# Mutating a minibinder against a Hydnum rufescens cysteine cluster protein

The target is the CxC1-like cysteine cluster associated with KDZ transposases domain-containing protein from Hydnum rufescens UP504, possibly just one domain of it.

Target sequence: MQAHHWSTSVLPALIRPYMRFQREHSGAYQAEEQSWFICKCGSQHHSLEVVCVHMECVKDITLDICKCRPAPVQLVQCGFFPCSLVHPALAVSLNMLEFIAELFLHIAPNERGWAATLVKYLKACRYCFVTADLFRHHFANALAHYQQLVRLVNAEVEKLVDCLQALLSGEDCVAPQLDKTTSVNG

Starting minibinder: NDDDDDDDDDEALIARAEAQLRALRNQLKRAEPIEPHPDLTPEQKEMVADAIAQIRLLMRRVRRLLRQ

This is the structural model for those sequences.
């Protein structure tokens, strides 16, 4: 149920915000205050507090959300990835997810070990936010969907470059290639 | 070689990474001239800028992998 909602509505909406964040904030950890505005659709705004987890600290941020600016989109614009869909109470930094995805190419993946280590480390730094078990579930879910987002982004980049290059050159008349092997016999 | 397939796997990994870098470089060469094109809408210009940034980020990661 939730995995279907992630892939059909949430992740597609994150493609452009993620690409923009990467362009504007390359490699930086950030929590940025969003400017508040009223959407033309007339929807109401409300505030949502989100616990945002970095490698070395935990920060609370407040989002002004509406139908046009849902929480997952705003979180990605601030450099975080939501751990749940509707009203994310917890998010992890995009830089953490990128680092861990890279780390797991070099060691056997171990989300349970990472989550336990991070919660314990942050508690030693006086940041208490969730139990290690709860964080483990949220982190594993976030990492999986983050990796799916990255795949969607890469596919979108490839399609965009091909599409615009063809449009601007005016030459991409794709005629179906009839199978020449069938014509050998008549 | 009794040491196992590690050397062959490393050589294959390096070859794949070099091919990926070449493909990304070619993609960048195709994308960069599009960005200043006068017929693009403002939205298309932002989309291309975003795409170029993604290509460059991927190239950086592949280059780092090759240095290992």
């Amino acid at each position: 149920m939730q995995a279907h909602h992630w892939s059909t509505s949430v992740l597609p909406a994150l493609i452009r915000p993620y690409m923009r964040f990467q362009r504007e904030h390359s490699g930086a950890y950030q929590a940025e205050e969003q400017s508040w505005f009223i959407c033309k659709c007339g929807s109401q705004h409300h505030s949502l507090e989100v616990v945002c987890v970095h490698m070395e600290c935990v920060k609370d941020i407040t989002l002004d959300i509406c139908k046009c600016r849902p929480a997952p989109v705003q979180l990605v614009q601030c450099g975080f990835f939501p751990c749940s869909l509707v009203h994310p109470a917890l998010a992890v930094s995009l830089n953490m997810l990128e680092f861990i995805a890279e780390l797991f190419l070099h060691i056997a993946p171990n989300e349970r070990g990472w989550a336990a280590t991070l919660v314990k480390y942050l508690k030693a730094c006086r940041y208490c936010f969730v139990t290690a078990d709860l964080f483990r579930h949220h982190f594993a879910n976030a990492l999986a969907h983050y990796q799916q987002l990255v795949r969607l982004v890469n596919a979108e980049v490839e399609k965009l470059v091909d599409c615009l290059q063809a449009l601007l050159s005016g030459e991409d008349c794709v005629a179906p290639q009839l199978d020449k092997t069938t014509s050998v016999n008549g | 070689n009794d040491d196992d397939d590690d050397d062959d796997d490393d050589e294959a990994l390096i070859a794949r990474a070099e091919a990926q870098l070449r493909a990304l470089r070619n993609q960048l060469k195709r994308a960069e001239p599009i960005e200043p094109h006068p017929d693009l809408t403002p939205e298309q210009k932002e989309m291309v800028a975003d795409a170029i940034a993604q290509i460059r980020l991927l190239m950086r990661r592949v280059r780092r992998l090759l240095r290992q």

Every structure and every effect on binding described here comes from computer prediction, with nothing measured in the lab.

## Helix 2 and the surface around target Arg23

The first mutant, A53F, is predicted to bind better than the starting design. Ala53, on the binder's helix 2, reaches only target Arg23, whereas the phenylalanine ring lies against Gln22, Arg23 and Ser26. Binder Gln54 also gains a hydrogen bond to target Gln22 and binder Glu46 settles against target Arg20, while binder Leu57 loses its contact with Gln22. Long polar side chains have greasy stems, and the ring probably helps by covering them. This mutant becomes the parent sequence.

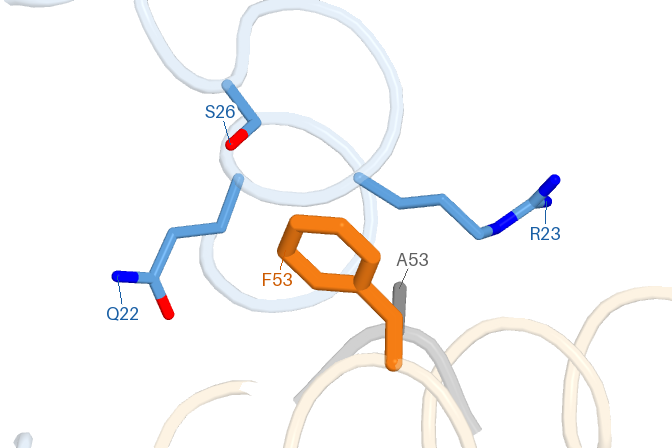
A53F beside target Gln22, Arg23 and Ser26, with the old side chain in gray, the new one in orange and target residues in blue. The close-ups each come from a single predicted structure, whose polar contacts are dashed; only those that persist from model to model count as bonds in the text.

With E43F/D50E/F53H, all on helix 2, computed binding goes down. Phe43 only grazes target Arg16. Asp50 lies against target Met19 and Arg20 and forms salt bridges with Arg20 and Arg23, while the longer Glu50 pairs with Arg16 and Arg20 and gives up that packing. His53 keeps target Arg23 and hydrogen-bonds to the backbone of Gln22, but no longer covers Ser26. The new polar contacts apparently fail to repay the lost packing, and the parent sequence stays.

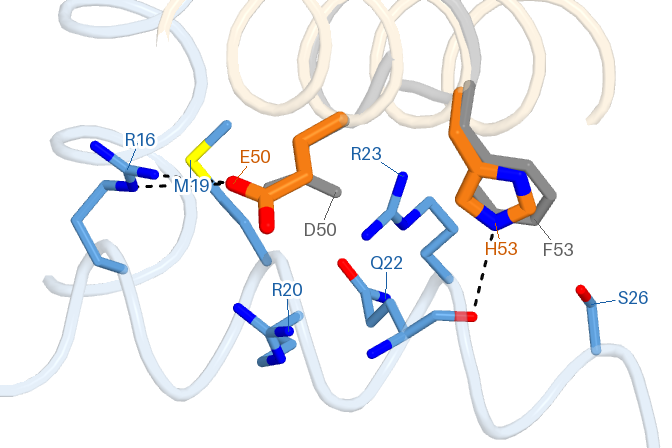
D50E and F53H with target Arg16, Met19, Arg20, Gln22, Arg23 and Ser26.

A51F is predicted to be very damaging and is dropped. Ala51 on helix 2 faces target Met19, Val157 and Leu160 with only light contact, which could be mistaken for a cavity waiting to be filled. With phenylalanine there, the binder can no longer be placed reliably on the target. The likely explanation is that the helix sits too close to leave room for a ring.

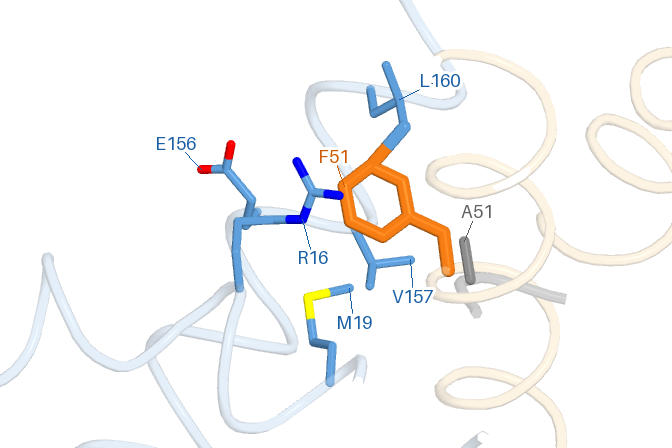
A51F with target Arg16, Met19, Glu156, Val157 and Leu160.

The double mutant L13R/V48I outperforms the parent sequence in silico. Position 13, on helix 1, makes no lasting contact with the target as either leucine or arginine. On helix 2, Val48 just brushes target Leu160 and Leu164, and the extra carbon of Ile48 brings it properly against Leu164. That closer hydrophobic fit is the plausible cause, although the mutations are not tested separately. Both are carried forward.

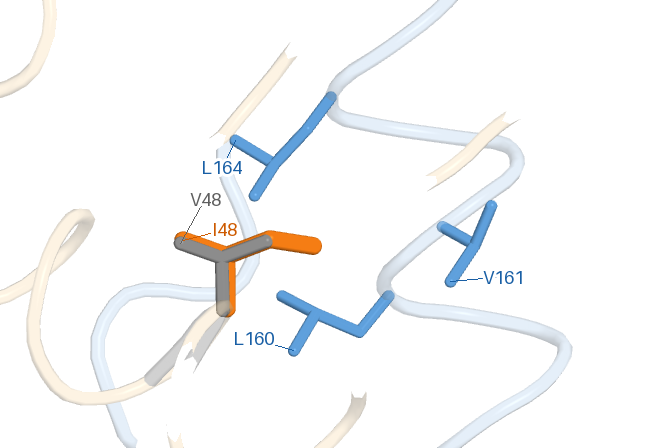
V48I near target Leu160, Val161 and Leu164.

## Helix 1, the loop and the start of helix 2

R30S/F53Y is predicted to bind far worse, so neither mutation is kept. In the parent sequence, Arg30 on helix 1 rests on target Val161, forms a salt bridge with Asp162 and hydrogen-bonds to Gln165, while binder Phe53 covers target Gln22 and Arg23. The mutant has no dependable bound arrangement to inspect. Serine is presumably too short to replace arginine, and tyrosine adds a hydroxyl that needs accommodating, but either or both could be responsible.

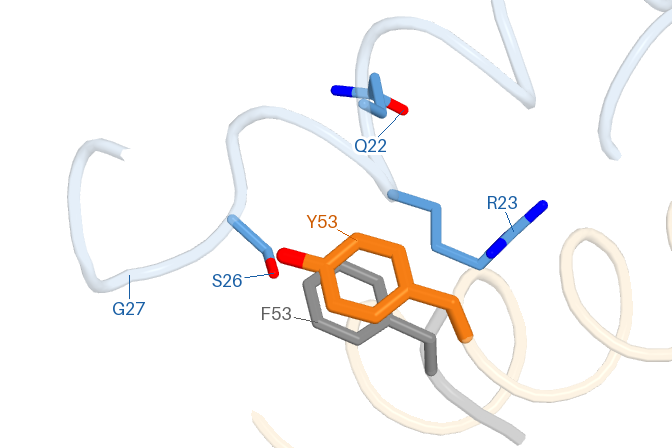
F53Y with target Gln22, Arg23, Ser26 and Gly27.

R30K/A49V is predicted to be tolerated, with no real gain. Lys30 loses the hydrogen bond to target Gln165 but preserves the packing against Val161 and Gln165 and the salt bridge with Asp162. Val49 on helix 2 touches target Arg23, just as alanine does. This suggests that length and positive charge are the important features at position 30. The parent sequence is unchanged.

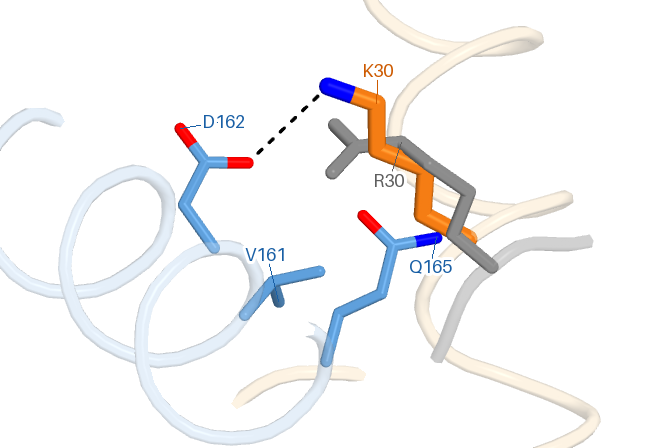
R30K with target Val161, Asp162 and Gln165.

For A31M/H37A, the predicted effect is strongly negative. Met31 on helix 1 finds no partner beyond target Val161, which alanine already reaches. In the binder's loop, His37 rests against target Leu168 and Ala37 falls short of it. Binder Gln44 also comes away from target Leu164. Uncovering these leucines may be costly, and methionine may crowd a close approach, so the blame cannot be divided. The mutant is discarded.

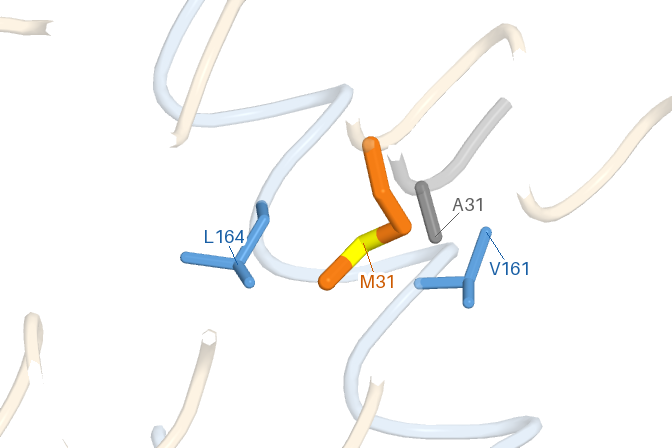
A31M next to target Val161 and Leu164.

Computed binding goes up with E46Q/M47E, two neighbors on helix 2. Glu46 forms salt bridges with target Arg20 and Arg23, and Gln46 stays engaged by lying against Arg20 and hydrogen-bonding to Arg23. Met47 touches target Arg16 and Leu160, and Glu47 keeps the Leu160 contact while forming a salt bridge with Arg16. In effect, a negative charge moves along by one residue, perhaps to a spot where it can both pack and pair. The double mutant is the new parent sequence.

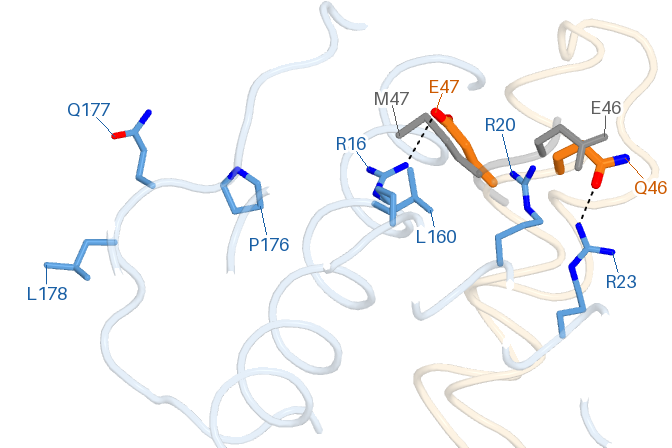
M47E and E46Q with target residues including Arg16, Arg20, Arg23 and Leu160.

N26A/I34T/L58S underperforms badly in silico and is set aside. Position 26 on helix 1 stays clear of the target, and position 58 on helix 2 only skims target Asn154 before and after. The conspicuous change is at the end of helix 1, where Ile34 spans target Leu164, Gln165 and Leu168 and the smaller, more polar Thr34 holds none of them. Binder Leu40 and Gln44 also lose target Leu168 and Leu164, respectively, although binder Leu57 regains target Gln22. The hydrophobic end of the interface seems to peel away, making I34T the main suspect.

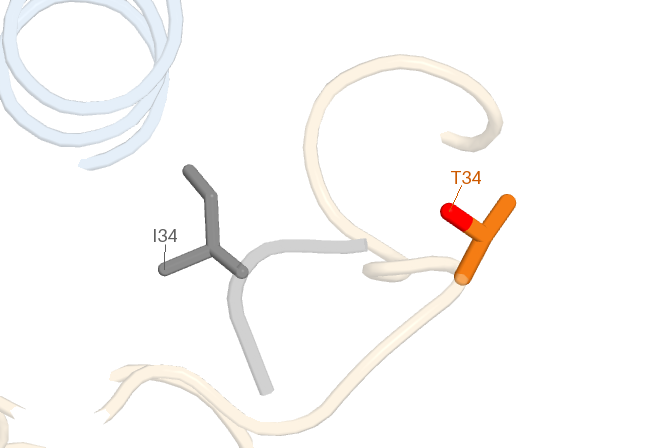
I34T with the old binder laid onto the new pose, where no target residue is near enough to be drawn.

## Position 54 and the rim of the interface

Q27S/Q54W/L58S is predicted to be advantageous. Gln54 on helix 2 contacts target Met19, Val153 and Val157 and hydrogen-bonds to Gln22. Trp54 lies against Tyr18, Gln22, Val150, Val153 and Val157 and hydrogen-bonds to Asn154, a good match for a broad ring system with an NH donor. On helix 1, Ser27 hydrogen-bonds to target Glu158, which Gln27 hardly reaches, and binder Arg30 gains a salt bridge with that same glutamate.

Ser58 remains marginal to the interface, and its presence here makes it a less likely culprit in the previous mutant. Tryptophan looks like the largest contributor, though it is not isolated. All three mutations enter the parent sequence.

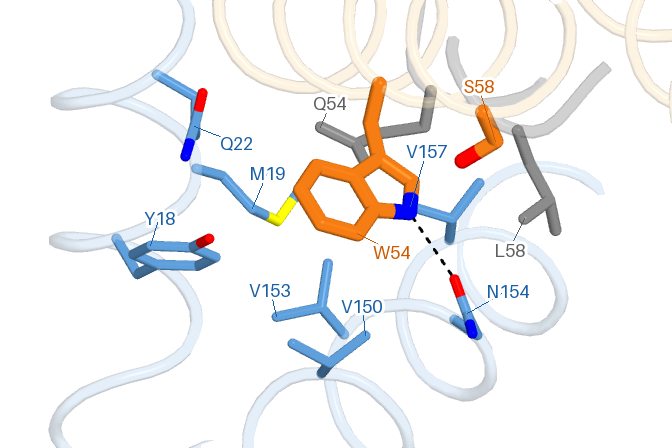
Q54W and L58S with target Tyr18, Met19, Gln22, Val150, Val153, Asn154 and Val157.

Computed binding drops sharply with H37N/W54F. Asn37 in the loop still reaches target Leu168, as histidine does. Phe54 retains only target Tyr18 and Val153, losing Gln22, Val150, Val157 and the hydrogen bond to Asn154. Binder Arg30 gains packing against target Gln165, but binder Arg61 loses its salt bridge with target Glu98. The contacts suggest that an aromatic ring alone cannot replace tryptophan's size and hydrogen bond, and the parent sequence stands.

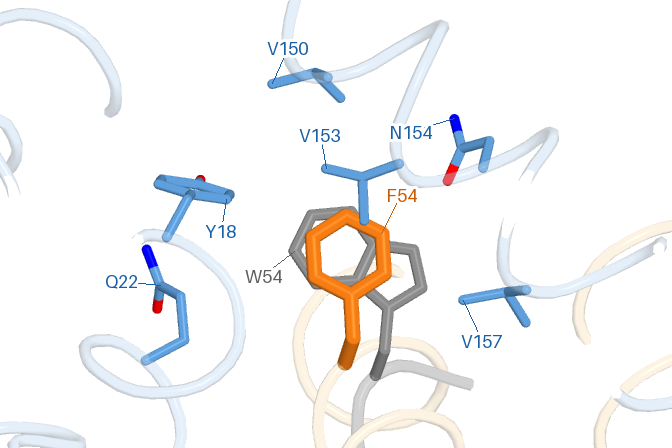
W54F with target Tyr18, Gln22, Val150, Val153, Asn154 and Val157.

A49R/Q68S leaves predicted binding about the same and is not adopted. Arg49 on helix 2 lies against target Arg23 like the alanine it replaces, with no evident penalty for the like charge. At the binder's C-terminus, Ser68 largely loses the contact that glutamine makes with target His106. Both positions appear forgiving.

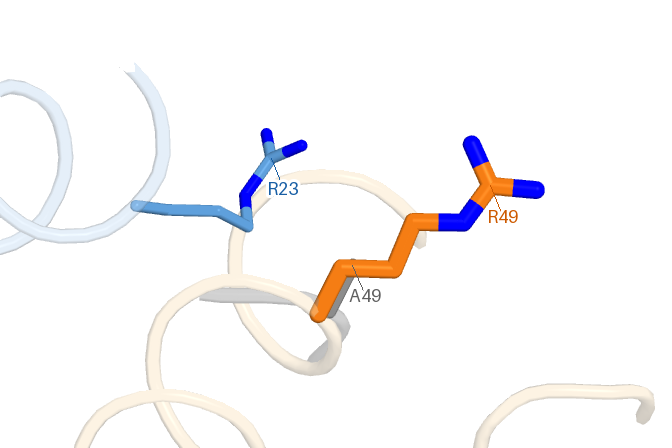
A49R beside target Arg23.

The helix 2 mutant E47M/W54Q/R61F is predicted to bind worse. Met47 still touches target Arg16 and Leu160 but cannot form glutamate's salt bridge. Gln54 holds only target Val153 and Val157 out of tryptophan's wide footprint. Phe61 trades arginine's salt bridge with target Glu98 for contact with Leu105. Two of these mutations undo parts of earlier gains, so the decline says little about Phe61 itself. None is retained.

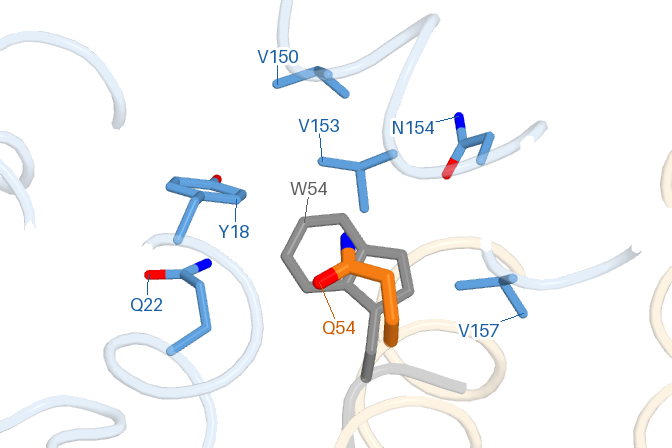
W54Q with target Tyr18, Gln22, Val150, Val153, Asn154 and Val157.

## Charged and polar positions along helix 2 and the loop

E47Q/A51E has a large negative effect on predicted binding. Gln47 stays against target Arg16 but loses both the salt bridge and the Leu160 contact. Glu51 takes over the pairing with Arg16 and, where alanine rests on target Val157, also meets Met19 and Leu160. However, this puts a charge among hydrophobic side chains and close to the target's negatively charged Glu156. Binder Ala31 also loses target Val161. Together with A51F, the result suggests that position 51 needs to stay small, and the mutant is rejected.

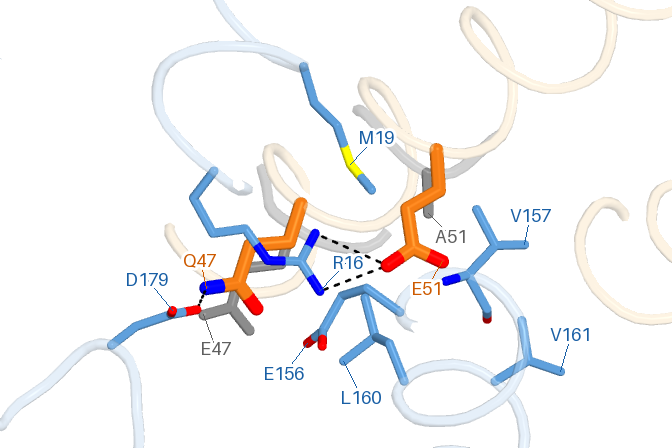
A51E and E47Q with target residues including Arg16, Met19, Glu156, Val157 and Leu160.

D39G is neutral in silico. Asp39 in the binder's loop sits near target Glu171, and glycine removes this like-charge pairing without making any contact of its own. Repulsion at an exposed edge may be well screened by water, leaving little to gain. The parent sequence keeps Asp39.

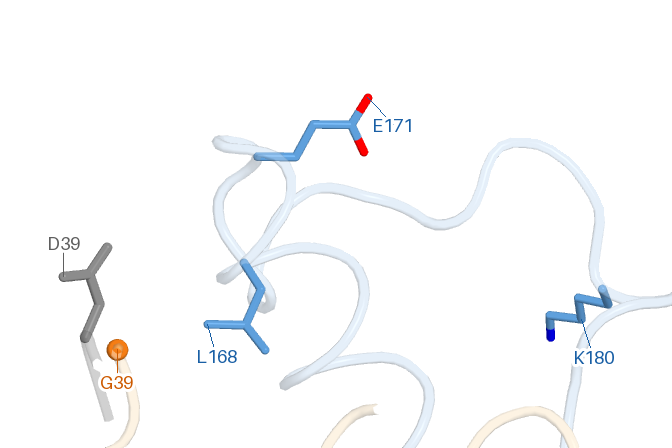
D39G near target Leu168, Glu171 and Lys180.

Q46F/F53M, both on helix 2, underperforms the parent sequence in silico. Gln46 by now only brushes target Arg23, and Phe46 makes similarly faint contact with Arg20 and Arg23. Met53 keeps target Arg23 but loses Gln22 and Ser26. Binder Arg30 and Leu57 pick up packing against target Gln165 and Gln22, respectively, without making up the difference. A flexible chain probably covers this patch less well than a flat ring, and the mutant is not kept.

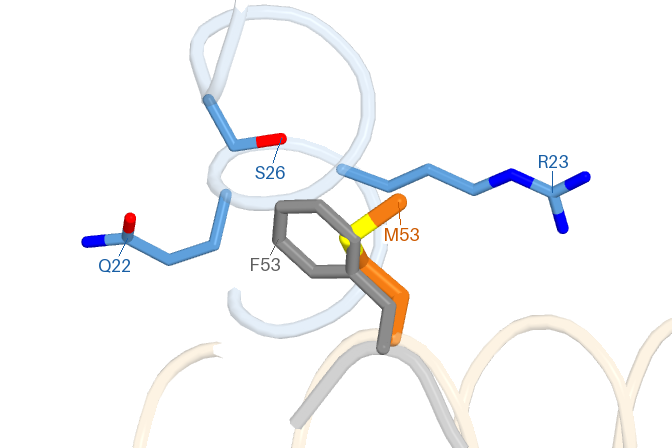
F53M with target Gln22, Arg23 and Ser26.

## The complete interface

The best design carries L13R/Q27S/E46Q/M47E/V48I/A53F/Q54W/L58S. It is predicted to bind far better than the starting minibinder, and its interface is modelled with confidence.

Final sequence: NDDDDDDDDDEARIARAEAQLRALRNSLKRAEPIEPHPDLTPEQKQEIADAIFWIRLSMRRVRRLLRQ

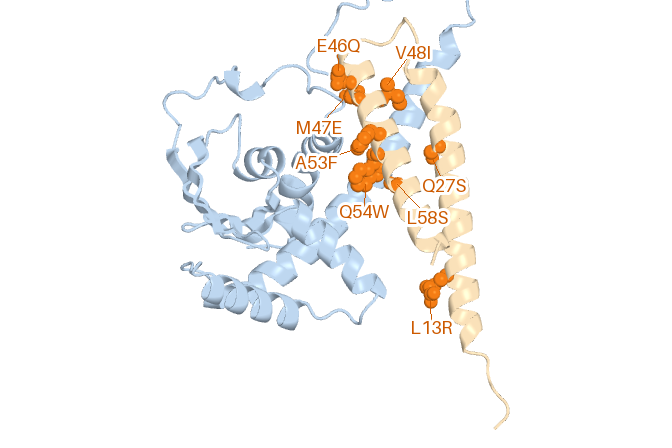
The whole final complex, with the target in pale blue, the binder in pale orange and side chains that differ from the start as orange spheres.

The predictions favor two aromatic anchors on the binder's helix 2: phenylalanine at 53 across target Gln22, Arg23 and Ser26, and tryptophan at 54 between target Tyr18, Val150, Val153 and Val157, with a hydrogen bond to Asn154. They also favor keeping target Leu164 and Leu168 covered, here by binder Ile34, His37, Leu40 and Ile48. Much of this evidence comes from combined mutations, so individual assignments remain inferences.

The preferred charges complement the target, with binder Glu47 facing Arg16, Asp50 facing Arg23, and a long positive side chain at 30 reaching Asp162. Binder positions 39, 49 and 68 seem to allow some freedom. The predictions argue against bulk or charge at 51, shortening the side chains at 30, 34 or 37, and giving up either aromatic anchor.